User: The target is a transglutaminase-like cysteine peptidase from Gammaproteobacteria. Which site does this nanobody face?

Target: MEGAVNRRPWRAWLFGLLLTTLASVATASGGATVDSARMERAMVADFGEAGLFMLQRWLDFVESARSLSEQEQLTAVNDFFNTYIEWVEDIVLWGEEDYWSTPMETLGMAAGDCEDYSIAKYMTLRLLGVPNERLRLIYVNAQYRGASVAHMVLGYYPSPTAVPQILDNINPTIVPANQRTDLRPVFSFNDRGLWVGNSAAPAAEPTARLSRWGDVLQRMQQEGFQF

Starting nanobody: QVQLVESGGGLVQAGDSLRLACAASGITSSLQIMGWFRQAPGKEREYIARILVPSGKAYYADSVKGRYTISRDNAKNTAYLQMNSLKPEDTANYYCAAVFLTVTEDRVKRSNYWGQGTQVTVSS

A model of the two together, with the target as the first chain:
Amino acid sequence: MEGAVNRRPWRAWLFGLLLTTLASVATASGGATVDSARMERAMVADFGEAGLFMLQRWLDFVESARSLSEQEQLTAVNDFFNTYIEWVEDIVLWGEEDYWSTPMETLGMAAGDCEDYSIAKYMTLRLLGVPNERLRLIYVNAQYRGASVAHMVLGYYPSPTAVPQILDNINPTIVPANQRTDLRPVFSFNDRGLWVGNSAAPAAEPTARLSRWGDVLQRMQQEGFQF
Amino acid sequence: QVQLVESGGGLVQAGDSLRLACAASGITSSLQIMGWFRQAPGKEREYIARILVPSGKAYYADSVKGRYTISRDNAKNTAYLQMNSLKPEDTANYYCAAVFLTVTEDRVKRSNYWGQGTQVTVSS
């Protein structure tokens, strides 16, 4: 406490300290943090004021969700992206084969495909303090409208061998993977590991096998993520 | 009401260059993306290129990378597609598209607009 050095009401000093603490809390939990000022500048530069509005909504959402239980955070994060991001397969057709967006890019576009939703949900839960070890992005073959299609979902694993709960943009209900018989896992990954099939142990470093994942992680760091 | 008007199409020979323009008018919200698509007879519409209007960052389909350049002039709300080293396979109707974002009380709404197209024919 610096109370001996100034005559300001201690509430004004604690308010200044609280702003510093809020910035730290906004960026510190779960081993992932975000420099929100840096990300706001990058968003304005790339996507303008409409993108900034989406980013600020997301930052406000993250702060409001910190008080939720971990299970409630899964639902809130799944619902946030499924509500505010438009699912467009045209994103793949608009650009690059299987371009993987950062959360900032997804918010700035106000749209994404299955990879973009899953990556954004993953990083948002990391910011909320969900440990990396409980989260994997799961590449699947999905049965959708009578066809087998490549798809990506987010898996929440309460322990390494648990049946994960599935966060999905196509089926918005969070259920255990054993109730998602329409999904066949191919591989999964997070910041630290790459798993093949349903294996409990990682097979490889994810960035060594998935150059898009390495690229997305690098772009996230340039935008202000640290993890 | 937003309108997109393409221009610059025509008949050219293989190896030639052509520059398409797409002017957006009637703008009442944030113009976020402009892009180009093409459709050859009997084929599905194919993505060509897009540009983020605020930053000028450009993205290209592999089929045209290195031959086409997308640019924009924000003062004119116009996107350009410079097409070089044209091939007969580039023959198509070329469509401009734009994405607008409208900020409302509690969300951002996307609106997509398409031009009527401009024909490009590349003879061998």

Model: It faces target helices bearing Asp46, Phe47, Phe53 and Met109, and a loop bearing Trp94. All structures and binding changes here are computed predictions, not observations. Numbering is sequential along each chain, with no antibody scheme. Each step mutates the template, the best binder so far.

User: What do p.Lys57His, p.Val103Glu and p.Asp106Gln do?

Model: Together they are predicted to be severely damaging, and no reliable complex emerges. Binder Lys57 had formed a salt bridge with target Asp46, while binder Val103 lay against target Ala50 and Phe53. Losing an ion pair while putting charge on a nonpolar patch may explain it.

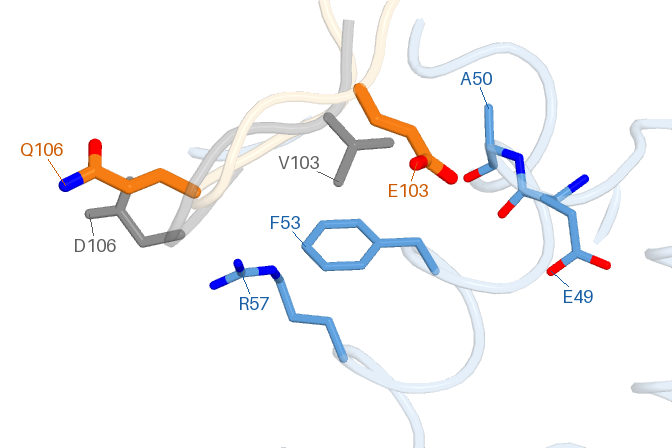
Mutations p.Val103Glu and p.Asp106Gln, with old side chains gray, new ones orange, and target residues including Phe53 and Arg57 blue. The close-ups each come from a single predicted structure, whose polar contacts are dashed; the discussion ignores those that don't recur across predictions.

User: And p.Pro54Ala?

Model: It is predicted to be tolerated, leaving the template unchanged. The CDR2 proline rests on target Asp46, Phe47 and Gly48, whereas alanine only grazes target Val44 to Asp46, so that packing seems dispensable here.

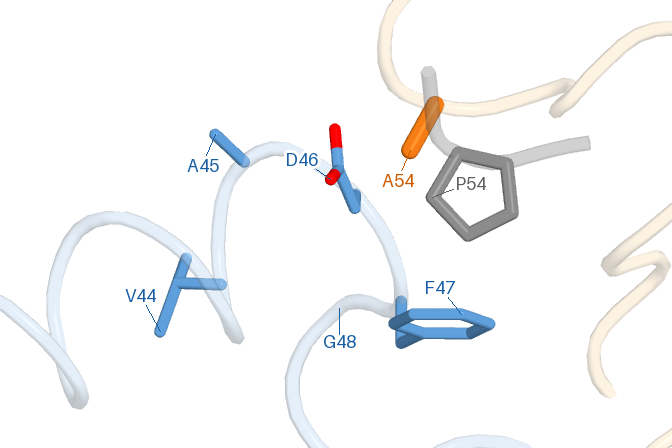
Mutation p.Pro54Ala beside target Val44 to Gly48.

User: What about p.Asn112Glu?

Model: This variant is predicted to bind better and becomes the template. The CDR3 asparagine had no lasting contact and glutamate merely brushes target Val88, so the contacts leave the gain unexplained.

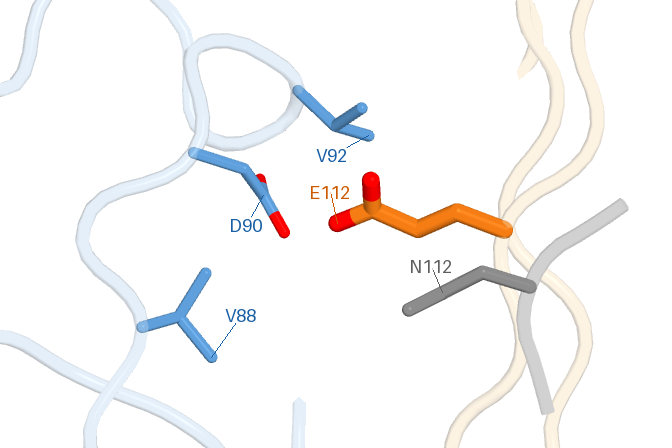
Mutation p.Asn112Glu near target Val88, Asp90 and Val92.

User: How do p.Gly35Ala, p.Ser55Val and p.Val99Pro fare?

Model: Predicted binding is far worse, with no dependable pose. Binder Gly35 had skimmed target Trp94, binder Ser55 sat against target Asp46, and binder Val99 made no steady contact. Proline might distort the base of CDR3, but this step cannot single it out.

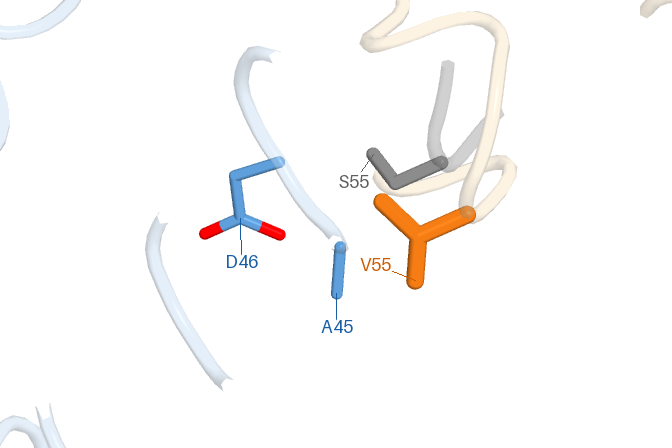
Mutation p.Ser55Val beside target Ala45 and Asp46.

User: And p.Lys57Val, p.Val99Pro and p.Thr104Phe?

Model: They are predicted to be very damaging, leaving the binder's placement uncertain. Valine cannot replace lysine's salt bridge to target Asp46, and phenylalanine adds bulk where threonine grazed target Phe53. The recurring proline is suspect, though never isolated.

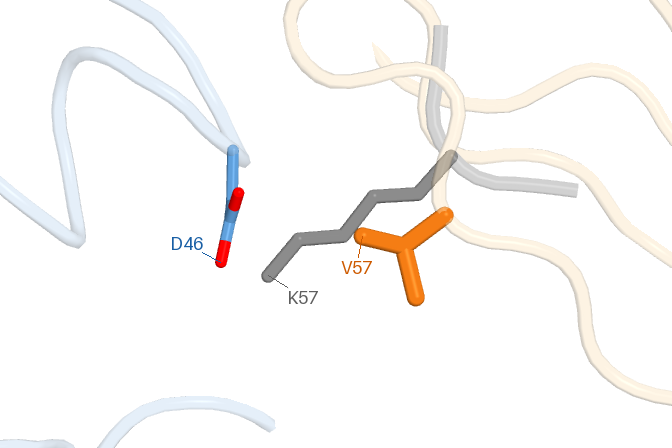
Mutation p.Lys57Val beside target Asp46.

User: What follows from p.Leu52Ile, p.Ser55Glu and p.Leu101Ala?

Model: The variant is predicted to bind much worse and lacks a credible pose. Binder Leu52 and Ser55 had both met target Asp46, which an incoming glutamate could repel. Alanine also shortens the side chain that reached target Ala50.

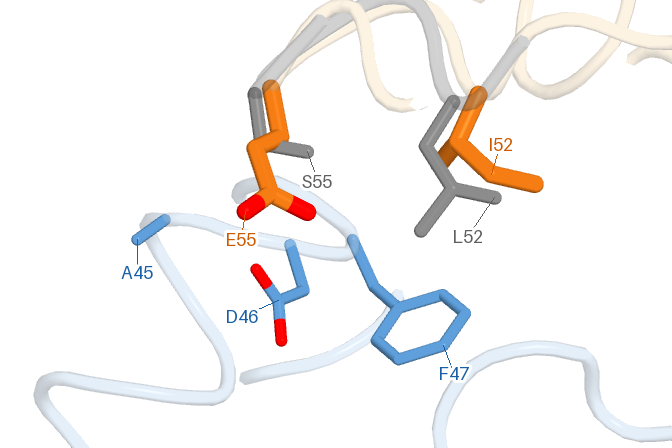
Mutations p.Ser55Glu and p.Leu52Ile near target Asp46 and Phe47.

User: What about p.Arg50Leu, p.Leu101Gln and p.Arg110Trp?

Model: This step is predicted to be strongly damaging. Binder Arg50's hydrogen bond to the target Trp94 backbone disappears, as does binder Gln32's to the target Phe47 backbone. New contacts apparently cannot compensate: the introduced glutamine bonds to the backbone of target Gly108 and Met109, and tryptophan covers target Leu93, Met109 and Ala111.

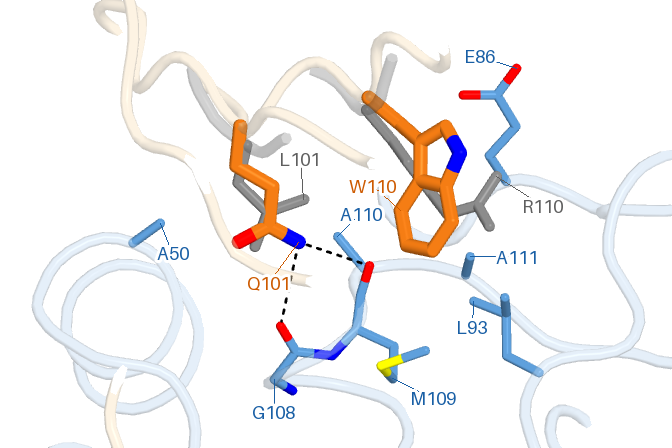
Mutations p.Arg110Trp and p.Leu101Gln among target Ala50, Leu93 and Met109.

User: And p.Arg50Leu alone?

Model: It is predicted to be tolerated, but is not carried forward. Leucine loses the hydrogen bond yet still lies against target Trp94, joined by binder Tyr59. The previous loss therefore seems to involve the other mutations, alone or combined with this one.

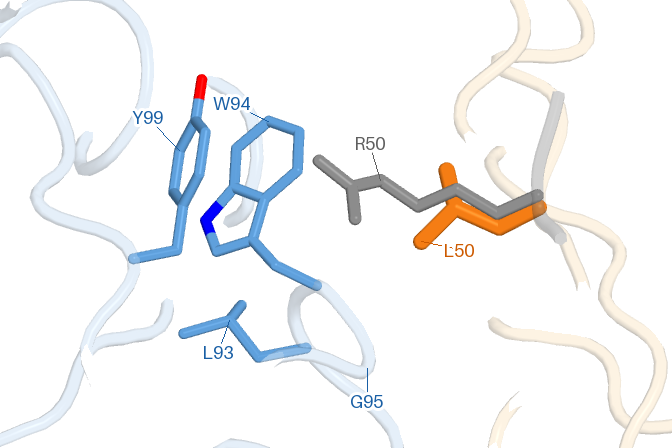
Mutation p.Arg50Leu beside target Leu93 and Trp94.

User: What do p.Ile33Met, p.Pro54Ile and p.Glu105Trp give?

Model: They are predicted to be advantageous, and all enter the template. In CDR1, methionine keeps the contact with target Met109 but not Trp94. The new isoleucine leans on target Phe47, tryptophan just skims target Phe53, and binder Ser55 gains a hydrogen bond to target Asp46. No single mutation can take the credit.

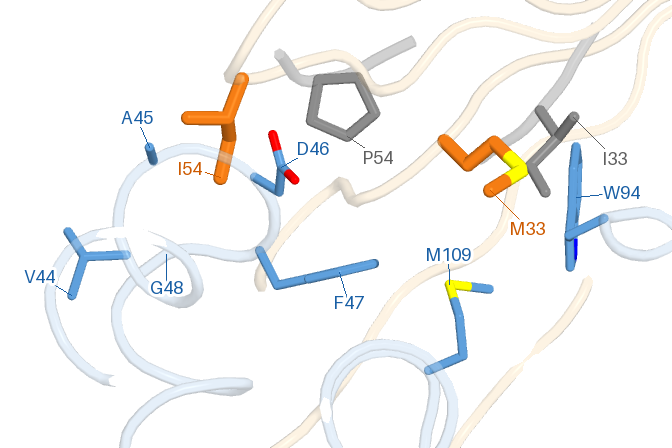
Mutations p.Pro54Ile and p.Ile33Met with target Phe47, Trp94 and Met109.

User: What about reverting one, with p.Trp105Glu?

Model: Predicted binding is about the same, so the template keeps tryptophan. Either side chain only brushes target Phe53, suggesting that the preceding gain comes from the other mutations.

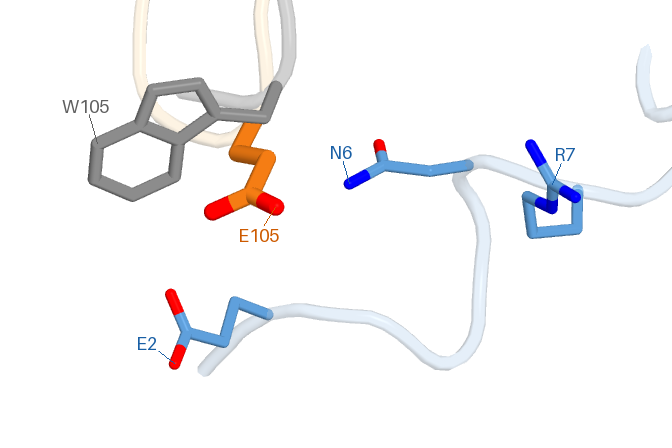
Mutation p.Trp105Glu with target Glu2, Asn6 and Arg7.

User: And p.Gly35Ala, p.Leu101Arg and p.Asp106Ile?

Model: The combination is predicted to bind far worse. Contacts explain little: alanine stays off the target, isoleucine preserves the backbone hydrogen bond to target Arg57, and arginine still meets target Ala50 while adding a bond to the target Gly108 backbone. Partly burying arginine's charge is one possible cost.

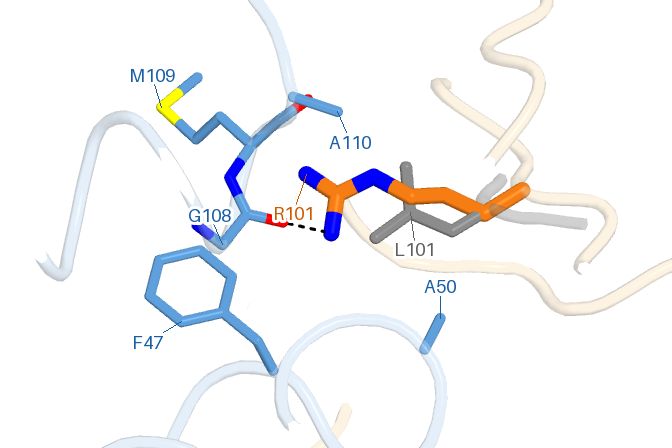
Mutation p.Leu101Arg near target Ala50, Gly108 and Met109.

User: How does p.Ser55Gly fare?

Model: It is predicted to be damaging. Serine's hydrogen bond and packing with target Asp46 give way to glancing contact. Binder Ile54 now reaches target Gly48, but in this template that seemingly does not make up the loss.

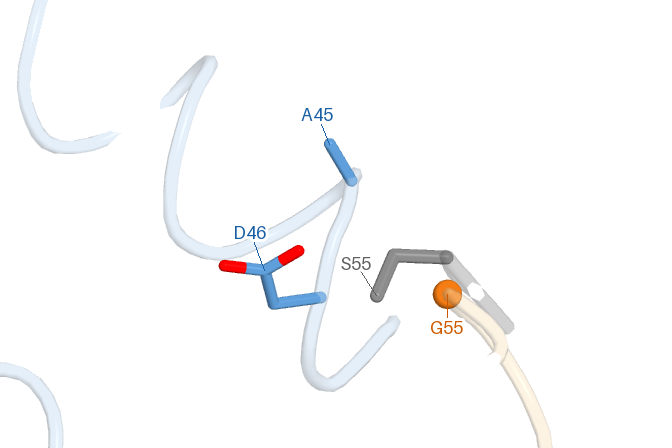
Mutation p.Ser55Gly beside target Ala45 and Asp46.

User: What about p.Arg50Thr, p.Ala97Phe and p.Glu112Trp?

Model: Much worse binding is predicted. Threonine gives up arginine's bond and packing with target Trp94, phenylalanine grazes target Val92, and tryptophan settles on target Val88, Val92 and Leu93. Binder Arg110 gains a salt bridge to target Glu86, but binder Ser55 loses its bond to target Asp46. The added rings may shift how the whole nanobody sits.

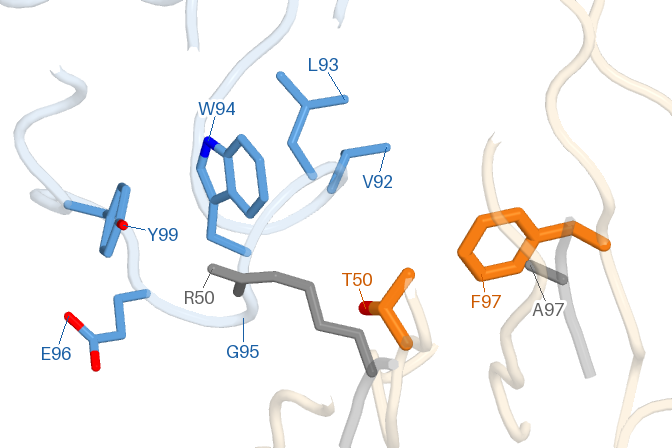
Mutations p.Arg50Thr and p.Ala97Phe along target Val92 to Glu96.

User: And p.Val103Glu, p.Trp105Phe and p.Asp106Glu?

Model: These are predicted to be highly damaging. Their contacts change little, though binder Val108 parts from target Ala110. Binder Glu103 takes valine's place against target Ala50 and Phe53, where stripping water from a carboxylate is probably costly. That fits the first step too, although neither isolates it.

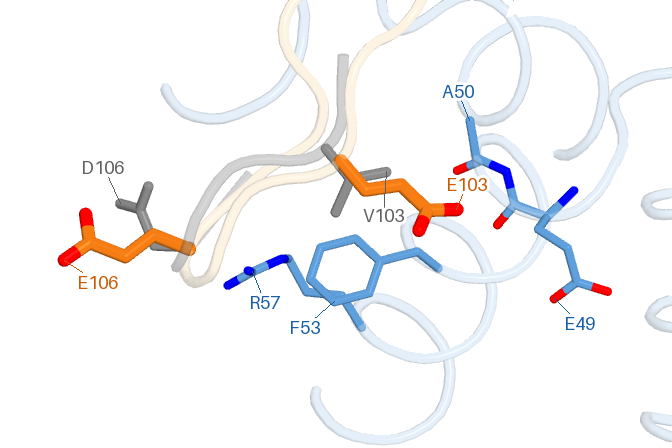
Mutations p.Val103Glu and p.Asp106Glu near target Ala50, Phe53 and Arg57.

User: What do p.Met33Glu, p.Gly35Ser and p.Ala98Pro do?

Model: The variant is predicted to bind far worse, with no trustworthy arrangement. Of the replaced residues, only methionine had steady contact, with target Met109. A charge beside that nonpolar side chain, or a proline straining CDR3's base, could be responsible.

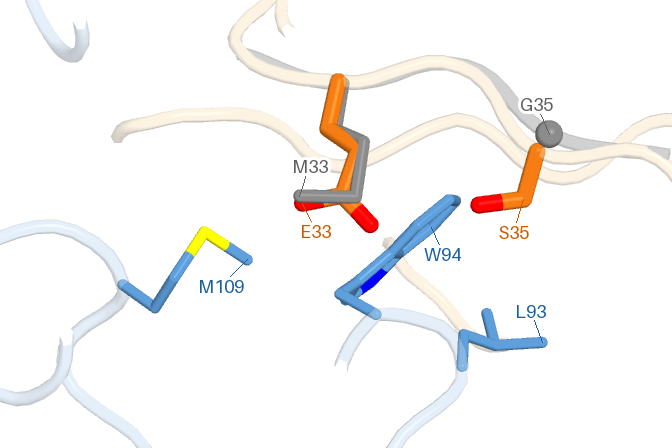
Mutations p.Met33Glu and p.Gly35Ser, laid onto the earlier design's pose, near target Trp94 and Met109.

User: How about p.Met33Leu, p.Ile54Pro and p.Ser55Gly?

Model: This set is predicted to be advantageous and becomes the template. Leucine spans target Leu93 and Met109, proline rests on target Phe47 and Gly48, and glycine makes a backbone-to-backbone hydrogen bond with target Asp46. Binder Gln32 and Leu101 also close on target Met109, while binder Lys57 stops packing against target Asp46. Glycine alone was unfavorable, so its effect appears to depend on context, perhaps the neighboring proline.

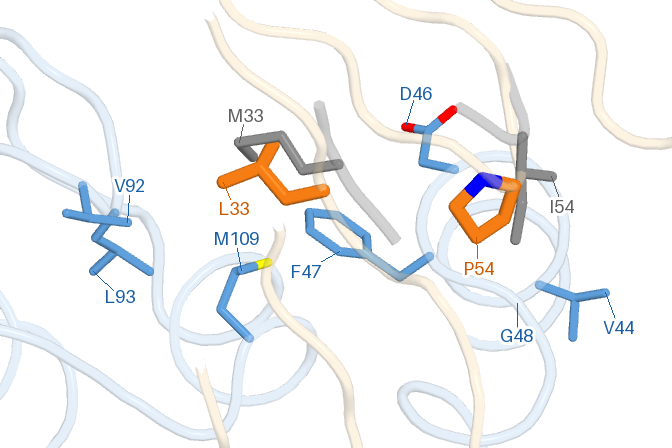
Mutations p.Ile54Pro and p.Met33Leu with target Phe47, Leu93 and Met109.

User: And p.Leu52Met, p.Gly55Leu and p.Val99Leu?

Model: They are predicted to be severely damaging, with no convincing pose. The original leucine met target Phe47, glycine bonded to target Asp46, and valine touched target Met109. Longer side chains may not fit these places.

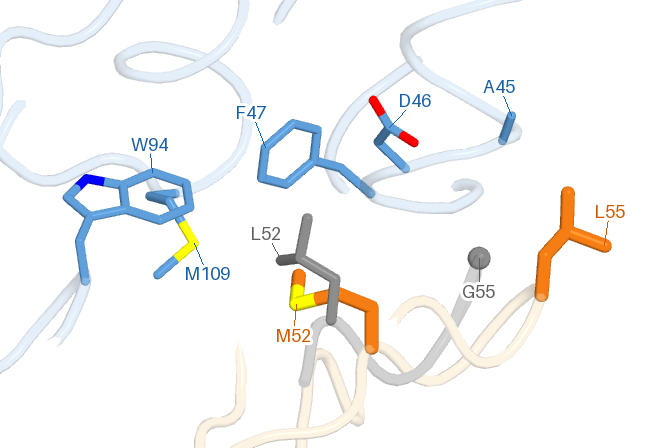
Mutations p.Leu52Met and p.Gly55Leu near target Asp46 and Phe47.

User: Which design is best overall?

Model: The current template, which differs from the start by p.Ile33Leu, p.Ser55Gly, p.Glu105Trp and p.Asn112Glu. It is predicted to bind far better than the start, with a confidently modelled interface.

Final nanobody: QVQLVESGGGLVQAGDSLRLACAASGITSSLQLMGWFRQAPGKEREYIARILVPGGKAYYADSVKGRYTISRDNAKNTAYLQMNSLKPEDTANYYCAAVFLTVTWDRVKRSEYWGQGTQVTVSS

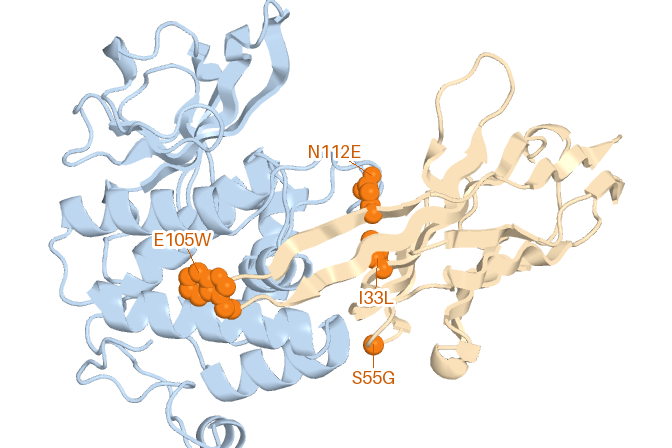
The final complex, with the target pale blue, the binder pale orange and side chains differing from the start as orange spheres.

User: What does this target want from a binder?

Model: The predictions favor moderately sized nonpolar side chains on its hydrophobic patches. Binder Leu33, Val99 and Leu101 surround target Met109, binder Leu52 and Pro54 cover target Phe47, and binder Val103 and Val108 meet target Phe53.

They also favor hydrogen bonds involving backbone: binder Gln32 to target Phe47 and Gly108, binder Gly55 to target Asp46, binder Asp106 to target Arg57, and binder Arg50 to target Trp94, though leucine is tolerated in that arginine's place. Binder Gly55 is favored alongside Leu33 and Pro54, binder Glu112 helps for unclear reasons, and position 105 is permissive.

They disfavor charge at binder positions 33, 101 and 103, proline at 98 or 99, and bulk at 55. Those warnings come from combined mutations, so each remains an inference.